A tryptophan on a short helix is the most distinctive residue of this site on an ABM domain-containing protein. Around it lie a second helix and a loop, all facing a 63-residue minibinder.

Target sequence: MLGPRHRRARDGVAFAVVIEVDNSREDPEEGRRGLREELLPVLRGLPGFQSAQLMAAHERGLGFACVVFATREQAEELAGWFTVGAVIRPGVTVVRNEVIEVVASA

Starting binder: MSDEELLELLKKKLGEPYAFNKPQEKALVRALRGKKPENPYQRFVMASFRKPIEEVKEELKKQ

The predicted pose of the binder on its target:
């Protein structure tokens, strides 16, 4: 591995929780507000949190999230709250949930 | 009021398929009883359902 300033956020192994949701029953404006104002601040406070991309295409009933953590255990802890089939917000149901190694990022 | 009764009130307010997992249910009941989250996960769930939780709590106060 690299010297004293190795990995952490740039060079180390990190793990993403990759979530797909069906958001077809959610009001798009309220959905965007909730993601920005309610969900993201909570995610930023989670142990090991590194970054999040919260994506929505409401016209297609589609939502994705990629939330990156420093360790697999931290990612898996969050993923346990997004079980497939769960209603995680009004009008939003989890369709897919995976914890995946981050191989490269920019 | 029992945990189950509180969750049923919330589910009726939501009008959606009621597929909560166990950790969500615990967080939702805590919020409905006016208690603070014990961990970041509960905070996440409470934030996600803040509006319907507040609506149920307001209805209970009016009764």
């Amino acid at each position: 591995m690299l010297g004293p300033r190795h990995r952490r956020a740039r060079d180390g192994v990190a793990f993403a929780v990759v979530i797909e949701v069906d958001n077809s029953r959610e009001d798009p404006e309220e959905g965007r507000r909730g993601l920005r104002e309610e969900l993201l601040p909570v995610l930023r406070g989670l142990p090991g949190f590194q970054s999040a991309q919260l994506m929505a295409a409401h016209e297609r009933g589609l939502g994705f999230a990629c939330v990156v953590f420093a360790t697999r255990e931290q990612a898996e802890e969050l993923a346990g709250w997004f079980t497939v089939g769960a209603v995680i917000r009004p009008g939003v149901t989890v369709v897919r949930n995976e914890v995946i190694e981050v191989v490269a990022s920019a | 009021m029992s945990d189950e009764e509180l969750l049923e009130l919330l589910k009726k307010k939501l009008g959606e398929p009621y597929a909560f997992n166990k950790p969500q249910e615990k967080a939702l009941v805590r919020a409905l009883r006016g208690k603070k989250p014990e961990n970041p996960y509960q905070r996440f769930v409470m934030a996600s359902f803040r509006k319907p939780i507040e609506e149920v709590k307001e209805e209970l106060k009016k009764q």

All structures here are computed, and each effect comes from comparing predicted interfaces, with nothing measured. Every step edits the binder, starting from the best design so far, and is judged against that design.

Problem: The first step changes K to E at position 13, in the binder's first helix, where the lysine has no lasting contact with the target. What does reversing its charge do?

Solution: The edit is predicted to be neutral and is not kept. The glutamate also stays clear of the target, which probably explains why the charge matters little.

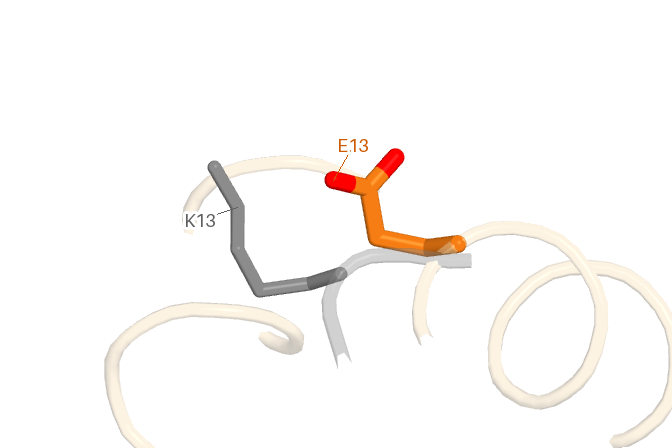
K to E at position 13, with the old side chain gray and the new one orange; target residues, blue in these close-ups, are too distant to appear. In every panel, a dashed line is a polar contact in that particular model; the discussion ignores those that don't recur across predictions.

Problem: This step makes A to E at position 19 and F to E at position 49. The backbone of loop residue A19 hydrogen-bonds to that of target V87, while F49, in the third helix, rests against target V87, I88, R89 and P90. How do glutamates fare here?

Solution: Together they are predicted to be strongly deleterious, and the binder has no reliable placement. A charge on that largely nonpolar loop is a plausible cause, though either edit could contribute.

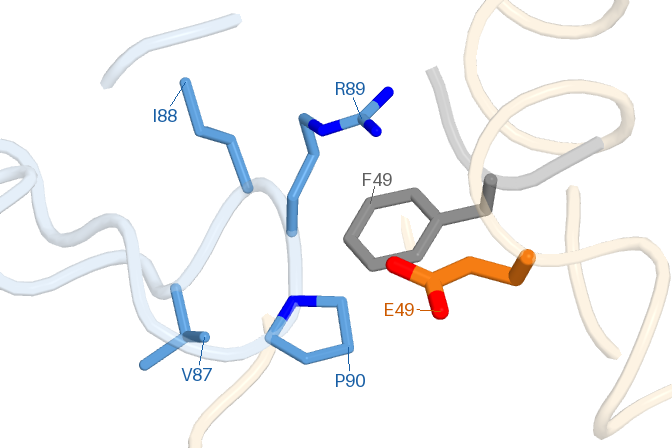
F to E at position 49, with target V87, I88, R89 and P90.

Problem: Next come P to E at position 23 and F to Q at position 44. P23, in the second helix, lies against target W81, and F44, in the third, meets target L39, V42 and F82. What follows from making both polar?

Solution: A deleterious effect is predicted. E23 loses steady contact, and Q44 leans on target W81 instead of the phenylalanine's partners. Both changes remove nonpolar packing, which may account for the decline.

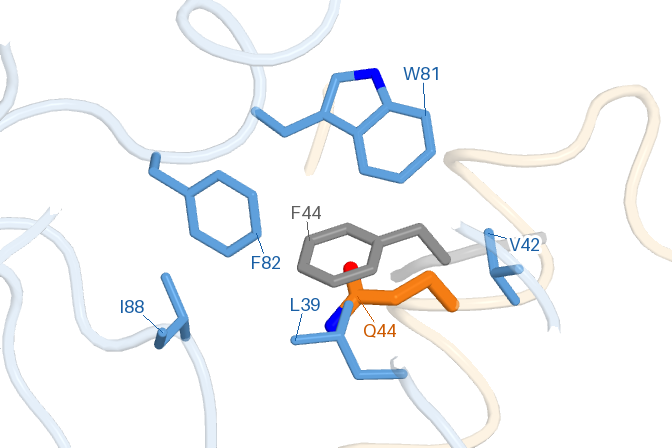
F to Q at position 44, with target L39, V42, W81, F82 and I88.

Problem: Consider F to E at position 49 with R to Q at position 50. F49 covers the target loop from V87 to P90, while R50 forms a salt bridge with target E38 and sits near the like-charged target R33. What is the net effect?

Solution: The pair is predicted to be severely deleterious, leaving no trustworthy bound arrangement. Suspicion falls on the glutamate at 49, shared with the second step, although it has not been tested alone.

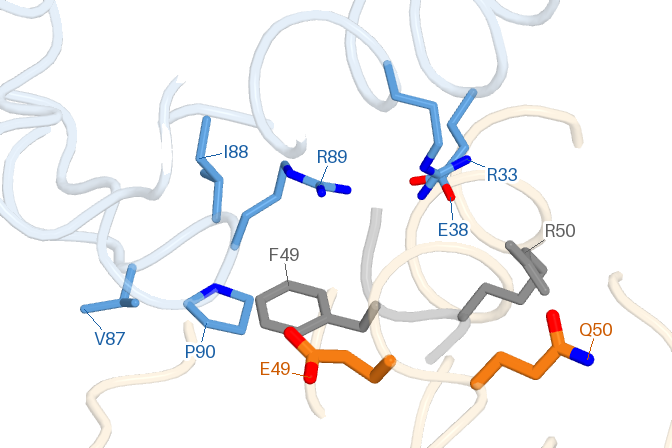
F to E at position 49 and R to Q at position 50, with target R33, E38 and V87 through P90.

Problem: Now F to K at position 49 is the only edit. How does a positive side chain compare with the ring that lies along target V87 through P90?

Solution: It too is predicted to be strongly deleterious, with no dependable placement. This step isolates position 49. Since designs with either charge fare badly, the likely problem is losing a broad hydrophobic surface against the loop.

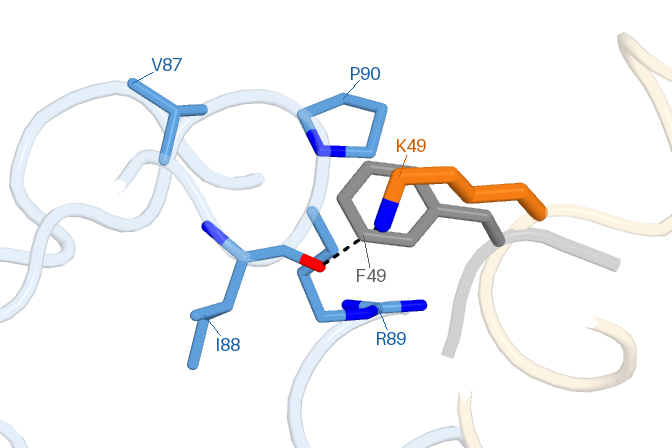
F to K at position 49, with target V87, I88, R89 and P90.

Problem: This step pairs Y to W at position 41 with V to P at position 45, both in the third helix. Y41 touches target E77, L78 and W81, and V45 also touches W81. What happens?

Solution: The result is predicted to be neutral, so the starting design stays. Binder W41 keeps the tyrosine's partners and adds target L46 and P47, while binder P40 loses L46. P45 still meets target W81. Both replacements preserve nonpolar packing, which may explain the tolerance, though opposing effects could also cancel.

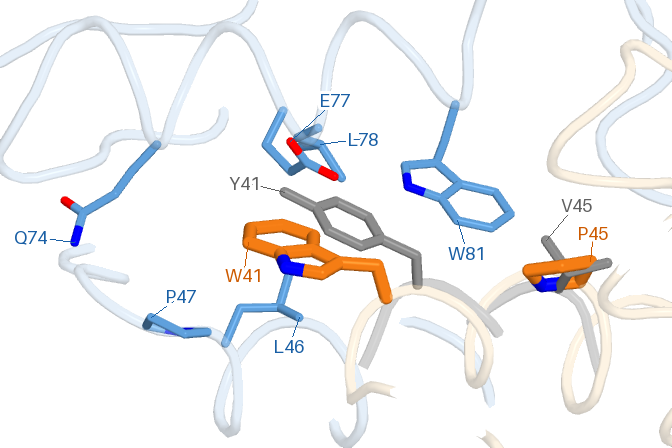
Y to W at position 41 and V to P at position 45, with target L46, P47, E77, L78 and W81.

Problem: Take Q to E at position 24 and F to I at position 49. Q24, in the second helix, hydrogen-bonds to the backbone of target V87, and F49 spans target V87 through P90. How do these conservative edits fare?

Solution: They are predicted to be deleterious. E24 only grazes target A86 and V87, and I49 reaches just R89 and P90. Binder R50 also moves away from target R33. Glutamate lacks glutamine's hydrogen-bond donor and isoleucine covers less than phenylalanine, so both may weaken the modelled hold on the loop.

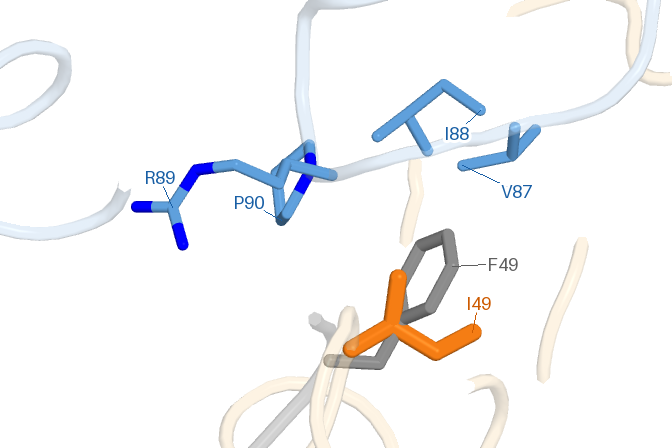
F to I at position 49, with target V87, I88, R89 and P90.

Problem: The edits are F to K at position 44 and S to R at position 48, both in the third helix. F44 sits among target L39, V42 and F82, and S48 is against target R89. What do the added charges do?

Solution: The prediction is strongly deleterious, with no credible docked structure. Lysine would put a charge in a hydrophobic patch, and arginine would face another arginine. Either could be responsible.

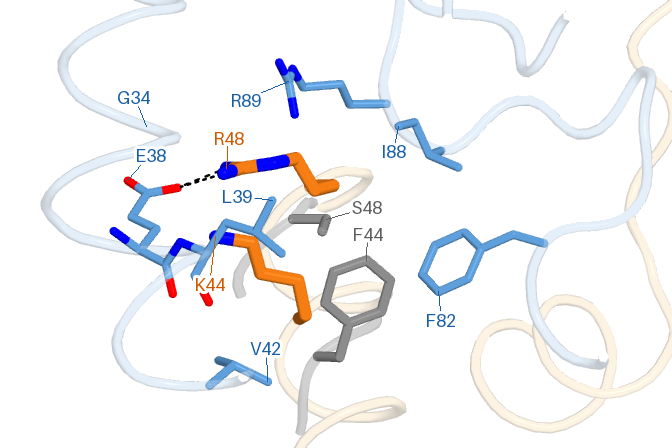
F to K at position 44 and S to R at position 48, with target residues including L39, V42, F82 and R89.

Problem: Here E to D at position 16 accompanies S to K at position 48. Loop residue E16 forms a salt bridge with target R25, and S48 touches target R89. What is the effect?

Solution: This combination is predicted to be severely deleterious, and the binder's position becomes uncertain. A long, positive side chain at 48 may again crowd or repel target R89, but the shorter aspartate might also miss target R25.

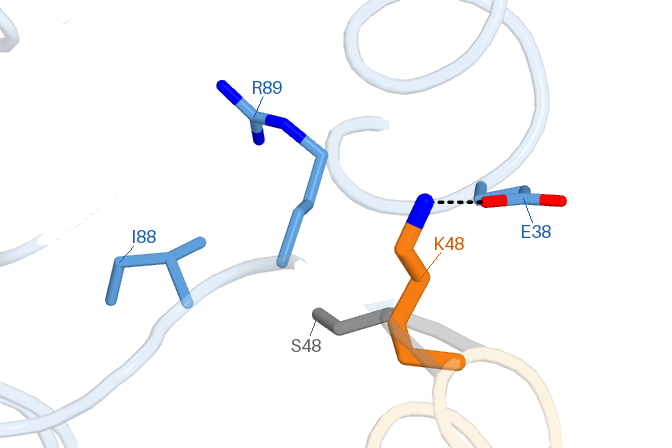
S to K at position 48, with target E38, I88 and R89.

Problem: This step makes L to F at position 14 and P to K at position 40. L14, in the first helix, touches target P90, and P40, in the third, touches target L46. How do larger side chains fare?

Solution: The step is predicted to be deleterious. F14 keeps target P90, K40 reaches target L46, P47 and W81, and binder R50 gains packing against target E38. The binder also shifts its position. The added contacts do not explain the decline.

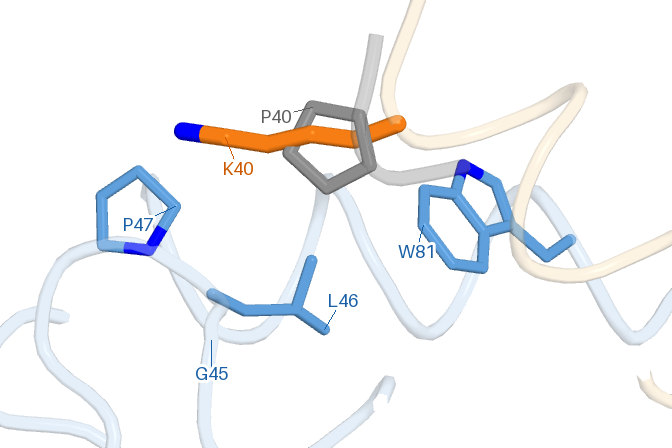
P to K at position 40, with target G45, L46, P47 and W81.

Problem: Consider A to L at position 47 with R to K at position 50, both in the third helix. A47 touches target E38, and R50 forms a salt bridge with E38 while lying near target R33. What results?

Solution: The pair is predicted to be beneficial, and both edits are carried forward. L47 still meets target E38, K50 has no stable contact, and binder Y41 gains a hydrogen bond to the backbone of target L78. Fuller packing or relief from repulsion by R33 may outweigh the lost salt bridge, but neither edit can be credited alone.

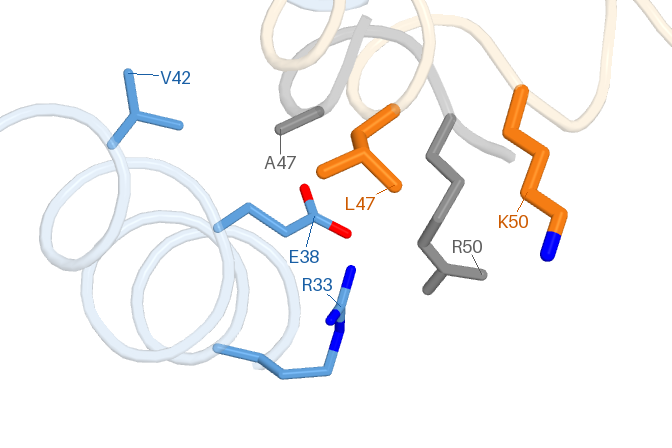
A to L at position 47 and R to K at position 50, with target R33, E38 and V42.

Problem: Next are Y to K at position 41 and Q to M at position 42. Y41 lies against target E77, L78 and W81 and hydrogen-bonds to L78, while Q42 only brushes W81. How does the exchange go?

Solution: It is predicted to be strongly deleterious. K41 keeps the same neighbors and gains a salt bridge with target E77 but loses the hydrogen bond, and M42 remains peripheral. Since tryptophan at 41 was tolerated, the missing aromatic ring is a likely cause, though the methionine may contribute.

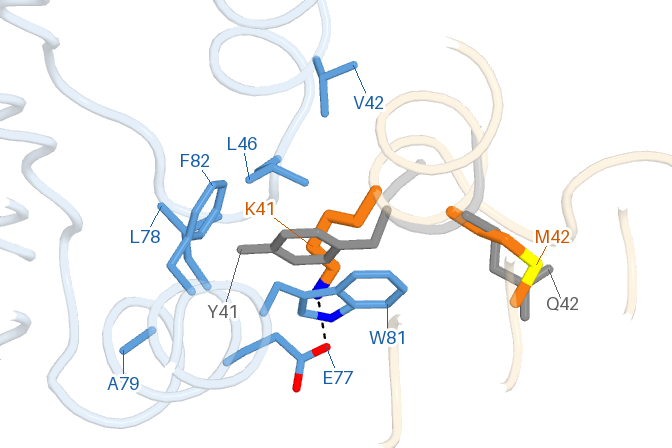
Y to K at position 41 and Q to M at position 42, with target residues including E77, L78 and W81.

Problem: The sole edit is F to Y at position 44, where the ring now contacts target L39, V42, F82 and R89. What does a hydroxyl group change?

Solution: Tyrosine is predicted to be beneficial and joins the best design so far. It retains target L39, V42 and F82 and trades R89 for E38. Unlike glutamine or lysine, it preserves the ring, and its polar tip may suit the patch's edge, although no new hydrogen bond appears.

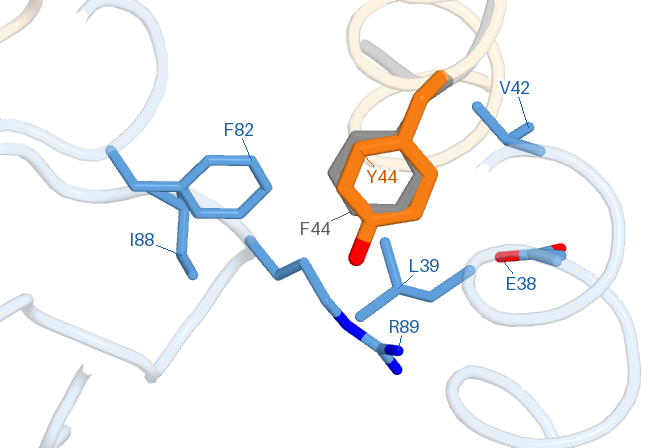
F to Y at position 44, with target E38, L39, V42, F82, I88 and R89.

Problem: This step combines Y to A at position 18 with L to Y at position 47. Loop residue Y18 rests on target V87, and L47 on target E38. What happens when one shrinks and the other grows?

Solution: The effect is predicted to be deleterious. A18 scarcely reaches target V87, while Y47 stays on target E38. Binder E16 gains a hydrogen bond to the backbone of target G91 and Y44 reaches target W81, but binder N21 and P23 lose their contacts with W81, and Y41 loses target L46. This rearrangement may be the cost, and either edit could drive it.

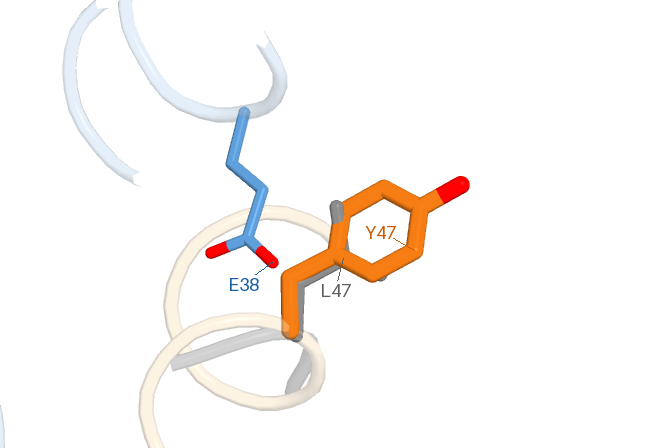
L to Y at position 47, with target E38.

Problem: Now V to E at position 45 is made alone. The valine lies against target W81. How does glutamate do there?

Solution: A strongly deleterious effect is predicted. E45 still touches target W81, binder A27 joins it there, and binder Y18 and S48 gain hydrogen bonds to target G91 and R89, respectively. Burying a charge against the tryptophan probably costs more than these gains return, which fits the earlier tolerance of nonpolar proline.

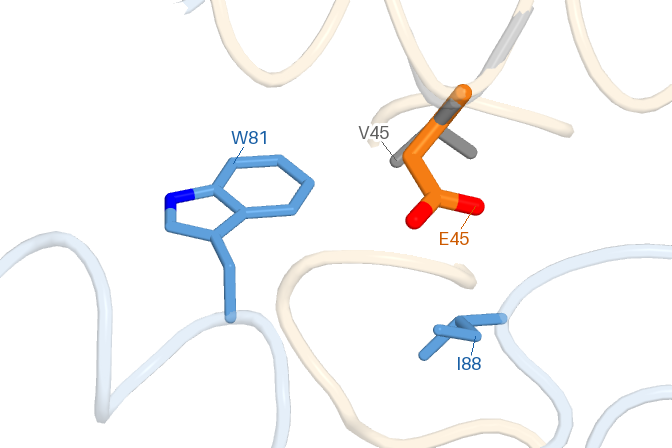
V to E at position 45, with target W81 and I88.

Problem: Take P to D at position 17 and Y to S at position 18, in the binder's loop. P17 has no regular contact with the target, and Y18 rests on target V87. What do these polar residues do?

Solution: They are predicted to be beneficial, and both are kept. D17 remains clear of the target, and S18 only skims target V87. Binder R43, Y44 and P52 gain contacts with target V42, L43 and P90, respectively, while Y41 loses its hydrogen bond and Y44 loses target E38. The edited residues' own contacts do not explain the gain, but a changed loop may let the third helix settle differently. The ring at 18 appears dispensable, so its loss alone is unlikely to explain the earlier decline with alanine.

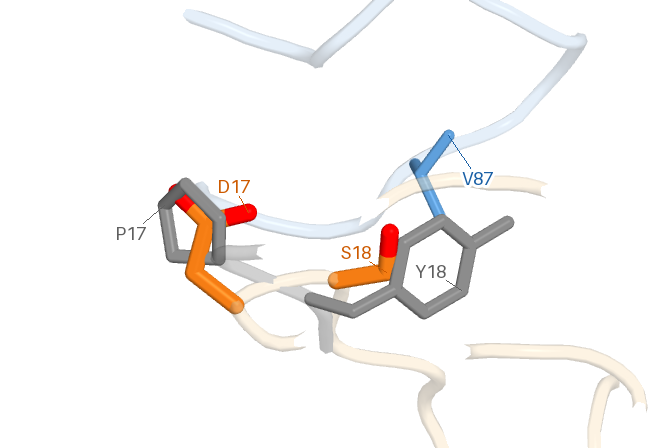
P to D at position 17 and Y to S at position 18, with target V87.

The best design overall carries P to D at position 17, Y to S at position 18, F to Y at position 44, A to L at position 47 and R to K at position 50. Its interface is confidently modelled and is predicted to be far better than the starting one.

Final binder: MSDEELLELLKKKLGEDSAFNKPQEKALVRALRGKKPENPYQRYVMLSFKKPIEEVKEELKKQ

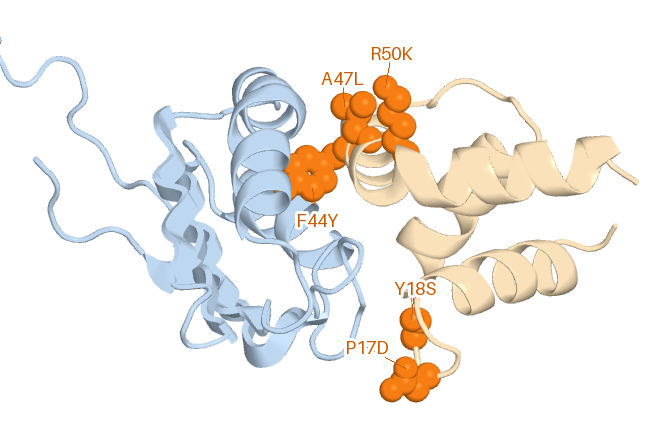
The final complex, with the target pale blue, the binder pale orange and side chains that differ from the start as orange spheres.

For this target, the predictions favor a hydrophobic face on the binder's third helix. They favor phenylalanine at 49 along target V87 through P90, tyrosine at 44 against target L39, V42, L43 and F82, an aromatic ring at 41 beside target L78 and W81, and a small nonpolar residue at 45 on W81. The best design also keeps binder P23 against target W81, hydrogen bonds from binder A19 and Q24 to the backbone of target V87, and hydrogen bonds from binder N21 to target W81 and T83. Leucine at 47 with lysine at 50, and aspartate at 17 with serine at 18, are favored as pairs.

The predictions argue most clearly against charge at binder positions 45 and 49. With less certainty, since those edits had partners, they disfavor lysine at 41, lysine or glutamine at 44, and long positive side chains at 48, beside target R89. Extra salt bridges and hydrogen bonds do not appear to make up for a disrupted nonpolar core.